# Mutating a minibinder against an N-acetyltransferase domain-containing protein

Target sequence, possibly a single domain of the protein: MSGTTAAANVRDNKALNRFELDAHGEIAFASYRRTGGRVVITHTETPPPLRGRGIASSLVRGALDLIRAEGAKVGAGCGFVADYLDTHPEYADLTA

Starting binder, 63 residues: PFRYRGRTYYFEPFFEVYYFRDRRNRVYYFFDRRGREHRFPYDGRMDDDAQAEFYDFLRRLYR

In silico complex, binder last:
Amino acid sequence: MSGTTAAANVRDNKALNRFELDAHGEIAFASYRRTGGRVVITHTETPPPLRGRGIASSLVRGALDLIRAEGAKVGAGCGFVADYLDTHPEYADLTA
Amino acid sequence: PFRYRGRTYYFEPFFEVYYFRDRRNRVYYFFDRRGREHRFPYDGRMDDDAQAEFYDFLRRLYR
């Protein structure tokens, strides 16, 4: 499965406070903190073998889908997530 | 986030660095630990990976 279609495979690792996406034997992840029903994503990691494949965007999309499914809101604690939210208005309901 | 001269700087807790991602100009601005502002330009065709490339640069700078 390519990284551009992998958003459905993102999981919430609550023990490590991060969303994770496994691809090609590597793990990309988005670390967060939770406050008042809001998930603030503060750091993202895309290991070098996963770059050039759209995996960072797939990871954030999958994370946002999981946040919506649990009834939570999202906060941008990093520039990549802030830009993603600005360019994907289908998630505007999560930013209140 | 930290607001400075019309920019919103985000805090990266791993490196303890404030940075601004200027997507239009494809550059990261960041303050070093002495408060001096620096630039990290990136290739727009690698926009999806720009944050990760910026973090690799910071790891080399602050290791």

The site includes the target's T42–E45 strand, loops carrying R51 and G77, and helical segments bearing A56, S57, F80 and D83. On the binder's strands, Y10 and Y19 lie against target G79, E12 hydrogen-bonds to target H43, and R21 pairs with target D83. The binder's helix brings D48 to target A56 and S57, and several acidic side chains to target R51.

All structures and binding outcomes here are computed, so experiments might show something different.

## Trial 1: F11M, D49E, D56M

Q: Do F11M, D49E and D56M raise, lower or preserve predicted binding?

A: They lower it. In the starting design, which is the current lead, binder D49 touches target R51 and hydrogen-bonds to the target's G52 backbone, while binder D56 forms a salt bridge with that arginine. Binder F11 only grazes the target. Losing the charge at 56 may matter, but the variant cannot be placed reliably.

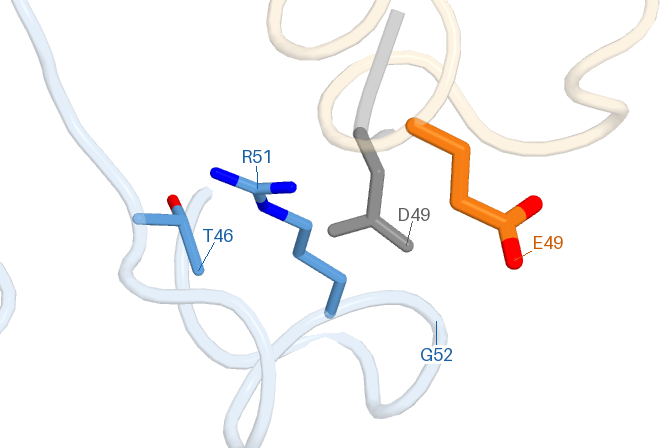
D49E near target T46, R51 and G52, with the old side chain gray, the new one orange and target residues blue. These views use one predicted model apiece and draw its polar contacts as dashes; the text goes by what most predictions agree on, which may be fewer bonds.

## Trial 2: D49E, R59K

Q: Good or bad for predicted binding: D49E with R59K?

A: Bad. Both mutations keep their charge, yet no dependable pose emerges. Reach may matter: a longer glutamate could miss the target's G52 backbone, and lysine may not reproduce binder R59's salt bridge with target E45.

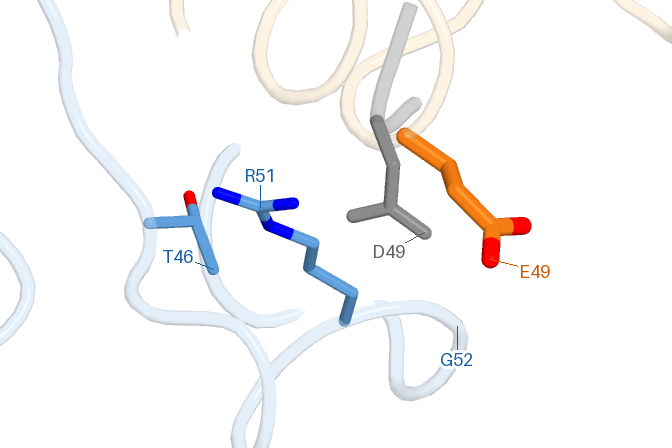
D49E beside target T46, R51 and G52.

## Trial 3: Y10G, A52M

Q: Are Y10G and A52M expected to strengthen, weaken or preserve binding?

A: Weaken it, by this estimate. Glycine gives up the ring that lies across target G77, C78, G79 and A82. Binder M52 reaches target T44, E45, T46 and F80 as well as R51, but the pose shifts, and hydrogen bonds from binder E12 to target H43 and binder Y19 to target G79 disappear. The new contacts apparently cannot repay these losses.

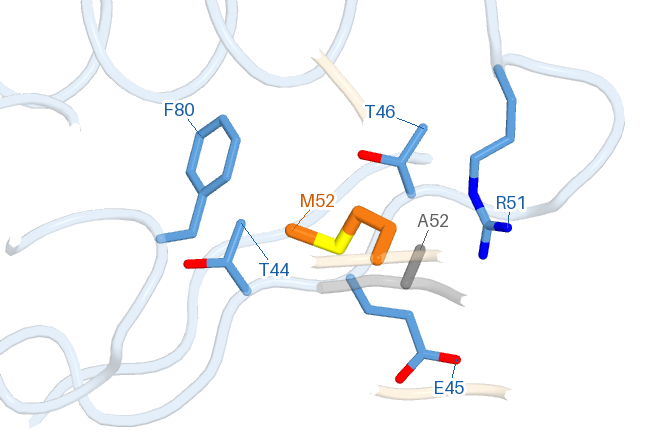
A52M among target T44, E45, T46, R51 and F80.

## Trial 4: F11N, Y19N, D49Y

Q: Would the F11N, Y19N, D49Y variant be preferred over the current lead?

A: No, the lead is predicted to bind far better. The variant's placement is uncertain. Asparagine is probably too short to replace binder Y19 against target G79, and tyrosine at 49 removes a negative charge beside target R51, but the effects cannot be separated.

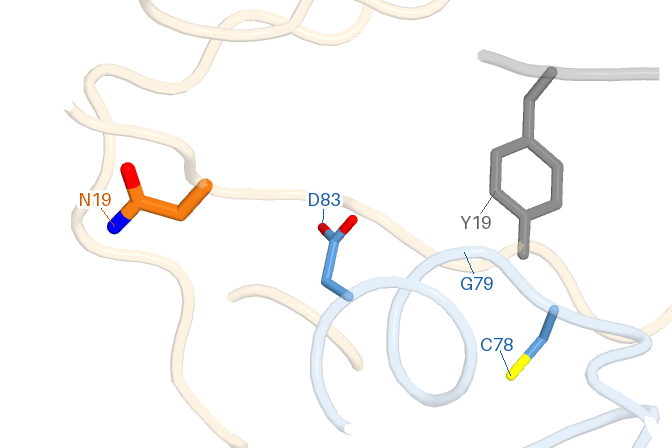
Y19N, with the variant laid onto the earlier design's pose, near target C78, G79 and D83.

## Trial 5: Y9L, A52N

Q: Do Y9L and A52N raise, lower or preserve modelled binding?

A: They roughly preserve it, and the lead stays. Binder position 52 trades contact with target R51 for contact with E45 and T46, including a hydrogen bond to the T46 backbone. Binder position 9 makes no lasting contact in either form.

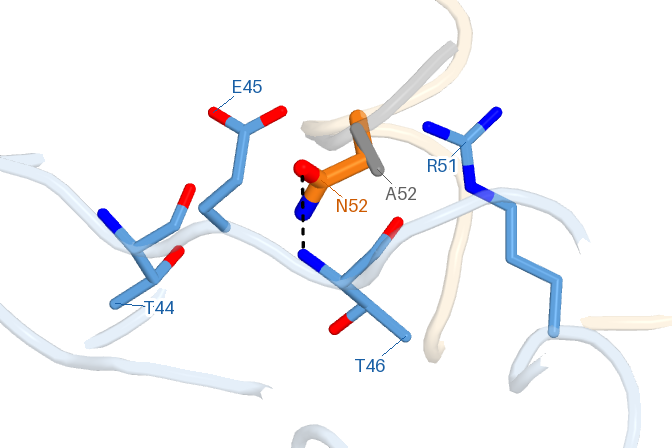
A52N near target T44, E45, T46 and R51.

## Trial 6: F14V, V27I, A52N

Q: Good or bad for computed binding: F14V, V27I and A52N?

A: Good, and all three carry forward into the current lead. Binder V14 rests against target H43, which phenylalanine only brushes. Binder N52 again bonds to the target's T46 backbone, while position 27 stays out of the interface. Since A52N brings no gain alongside Y9L, a better fit at 14 is a plausible explanation, though it is not tested alone.

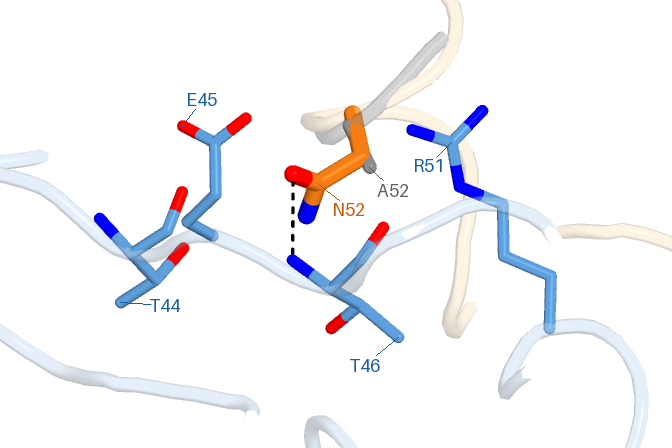
A52N facing target T44, E45, T46 and R51.

## Trial 7: D48M, N52H

Q: What is the best estimate for D48M with N52H: stronger, weaker or unchanged binding?

A: Weaker, by this prediction. Binder D48 hydrogen-bonds to the backbone of target A56 and S57 and to the S57 side chain, a natural role for a carboxylate near the start of a helix. Methionine loses those bonds and leans on target F80. Binder H52 touches target T46 and R51 but lacks asparagine's backbone bond. Either loss could contribute.

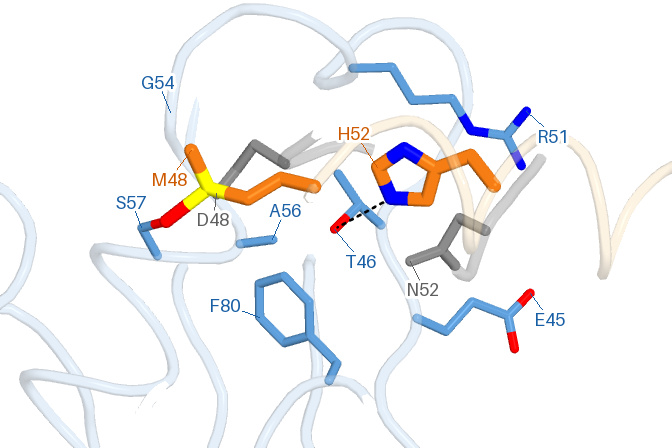
D48M and N52H with target E45, T46, R51, G54, A56, S57 and F80.

## Trial 8: M46S, Q51N

Q: Would the M46S, Q51N variant be preferred for engaging the target?

A: Yes, it is predicted to bind far better and becomes the current lead. The shorter amide at binder position 51 hydrogen-bonds to target T44 instead of the F80 backbone, while still touching F80. Binder P13, Y19 and D47 gain contact with target H43, G79 and F80 respectively, although binder D49 lets go of target R51 and G52. This suggests a snugger fit. Binder position 46 has no stable contact, but S46 could help indirectly.

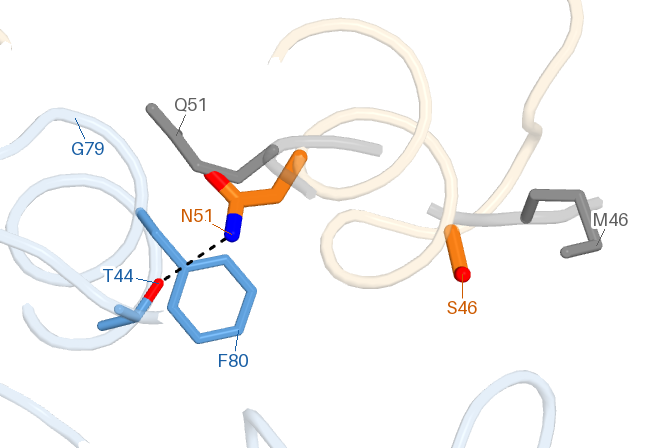
Q51N and M46S with target T44, G79 and F80.

## Trial 9: N25T, D43T

Q: Is predicted binding raised, lowered or preserved by N25T and D43T?

A: Roughly preserved, so neither is kept. Both sit in binder loops and make no persistent target contact before or after.

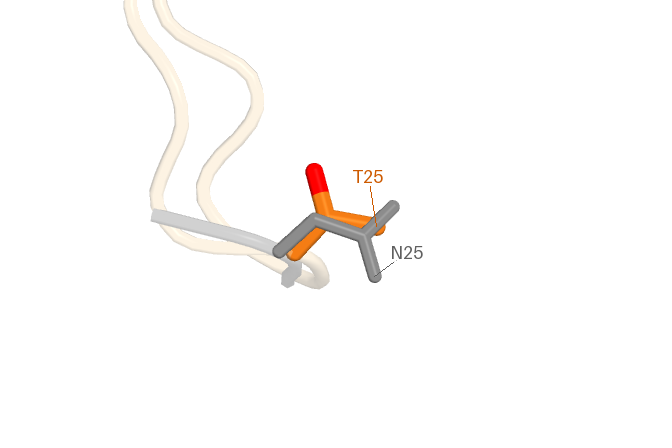
N25T, with no target residue close enough to draw.

## Trial 10: N25T, D43T, Y62F

Q: Good or bad for expected binding: N25T, D43T and Y62F?

A: Very bad. The only difference from trial 9 is Y62F, which removes a hydroxyl near the end of the binder's helix and appears costly in this combination. None of these positions engages the target, so contacts do not explain the drop.

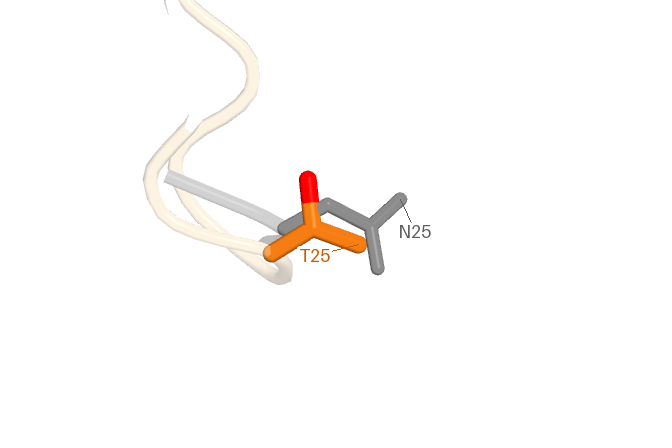
N25T, with no target residue in drawing range.

## Trial 11: N25T, Y62F

Q: Should N25T with Y62F strengthen, weaken or preserve binding?

A: Weaken it greatly, by this prediction. Neither position holds the target directly. Binder Y55 loses its packing and hydrogen bond with target E45, while binder R59 gains a salt bridge there, so an indirect effect along the helix is possible.

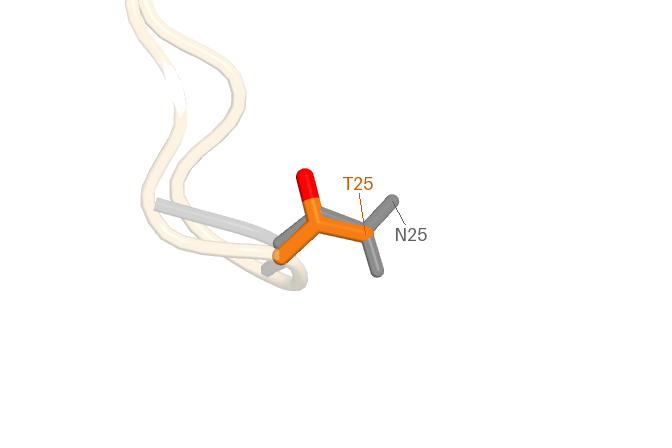
N25T, too far from the target for any of its residues to appear.

## Trial 12: Y9L, N25T, D43T

Q: Would the Y9L, N25T, D43T variant be preferred over the current lead?

A: No; neither is predicted to bind better. The mutated positions lie outside the interface. Binder Y10 and Y19 lose packing against target G77 and G79 respectively, at no evident cost.

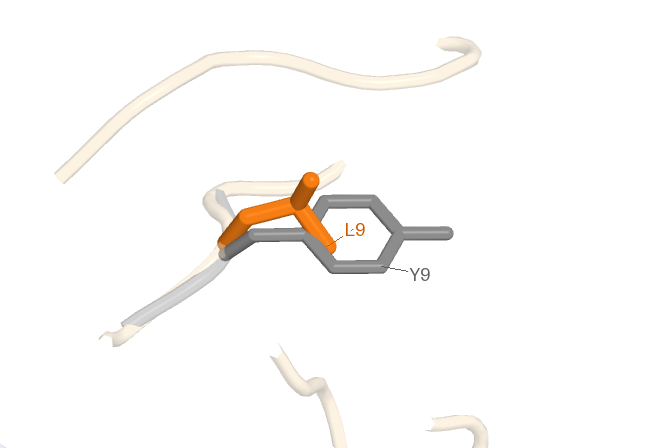
Y9L, with no target residue near enough to show.

## Trial 13: F2L, Y9L, Y62F

Q: Do F2L, Y9L and Y62F raise, lower or preserve computed binding?

A: They roughly preserve it, and the lead stays. None makes a steady contact, and the same packing is lost as in trial 12. Y62F is therefore not always harmful. Both of its large drops come alongside N25T, a dependence the contacts leave unexplained.

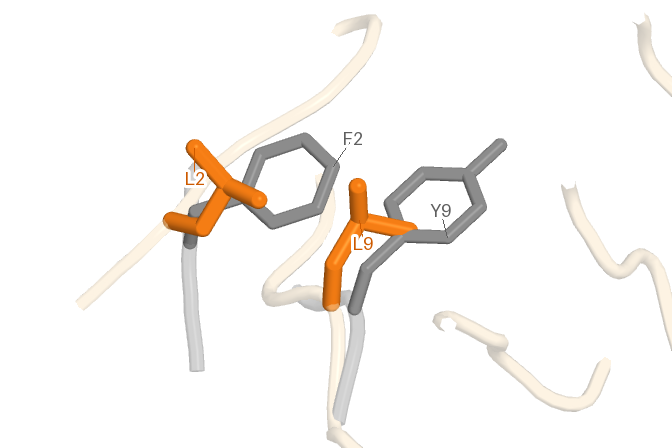
F2L and Y9L, with no target residue close enough to draw.

## Trial 14: R21Y, D47I

Q: Good or bad for modelled binding: R21Y with D47I?

A: Very bad. D47I removes a negative charge close to target D83, but also gives up contact with target F80. R21Y removes the salt bridge to D83, and binder Y55 loses its hold on target E45. These losses seem to outweigh any relief from repulsion.

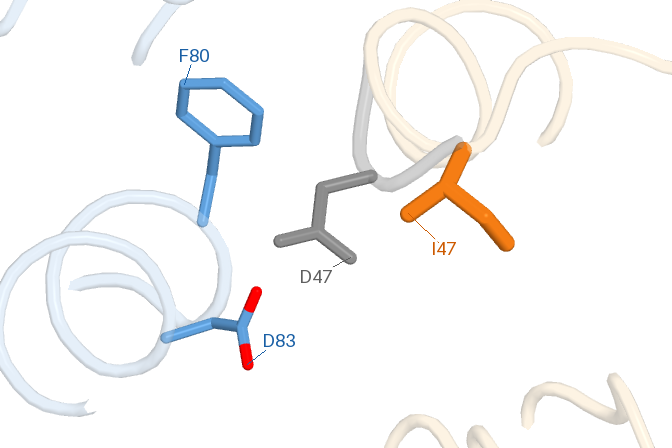
D47I near target F80 and D83.

## Trial 15: N51Q, N52D

Q: Are N51Q and N52D expected to strengthen, weaken or preserve binding?

A: Weaken it, by this estimate. Binder Q51 keeps the contacts with target T44 and F80, and binder D52 adds a salt bridge to target R51, which N52 simply touches in the current lead. Binder E12 loses packing on target H43, but the contacts offer little explanation. An added salt bridge does not guarantee a gain.

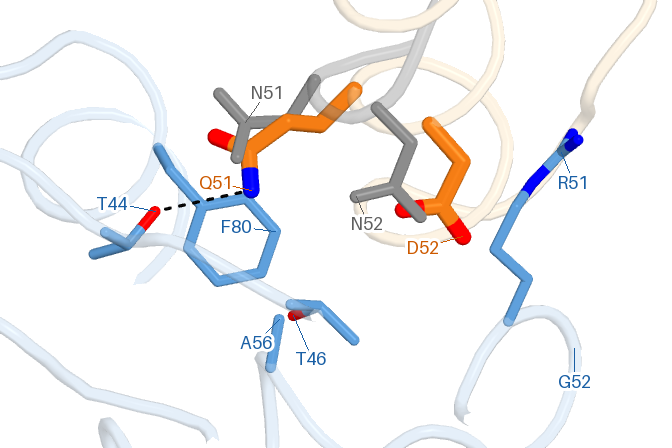
N51Q and N52D with target T44, T46, R51, G52, A56 and F80.

## Trial 16: F11N, E12I, D48E

Q: Would the F11N, E12I, D48E variant be preferred over the current lead?

A: No, the lead is predicted to bind far better, and the variant has no trustworthy pose. Isoleucine cannot make binder E12's hydrogen bond to target H43, and glutamate may be too long for binder D48's place beside target A56 and S57. F11N could also unsettle the binder's strand.

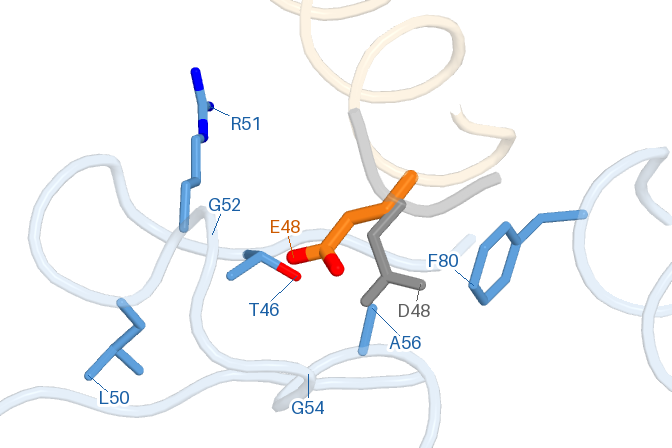
D48E among target T46, L50, R51, G52, G54, A56 and F80.

## The resulting design

The best design comes from trial 8. It carries F14V, V27I, M46S, Q51N and A52N, and is predicted to bind far better than the start.

Its sequence: PFRYRGRTYYFEPVFEVYYFRDRRNRIYYFFDRRGREHRFPYDGRSDDDANNEFYDFLRRLYR

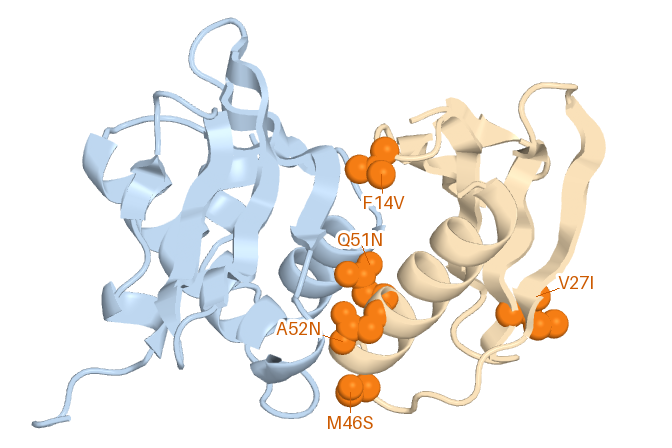
The whole complex, with the target pale blue, the binder pale orange and side chains that differ from the start as orange spheres.

## What this target wants

On the binder's strands, the predictions favor tyrosines at 10 and 19 over the target's G77–G79 stretch, and arginine at 21 opposite target D83. Around target H43, they favor a hydrogen-bonding glutamate at binder position 12, followed by compact, nonpolar P13 and V14.

On the binder's helix, they favor short polar side chains: D48 for target A56 and S57, N51 for target T44 and F80, and N52 beside target R51. Binder D47 against target F80, Y55 against target H43 and E45, and D56 paired with target R51 complete the interface. Because mutations come in groups, these individual preferences are inferences.

The predictions argue against removing the rings at binder positions 10 and 19, making 12, 47, 48 or 56 hydrophobic, dropping the charge at 21, lengthening the aspartates at 48 or 49, and combining Y62F with N25T.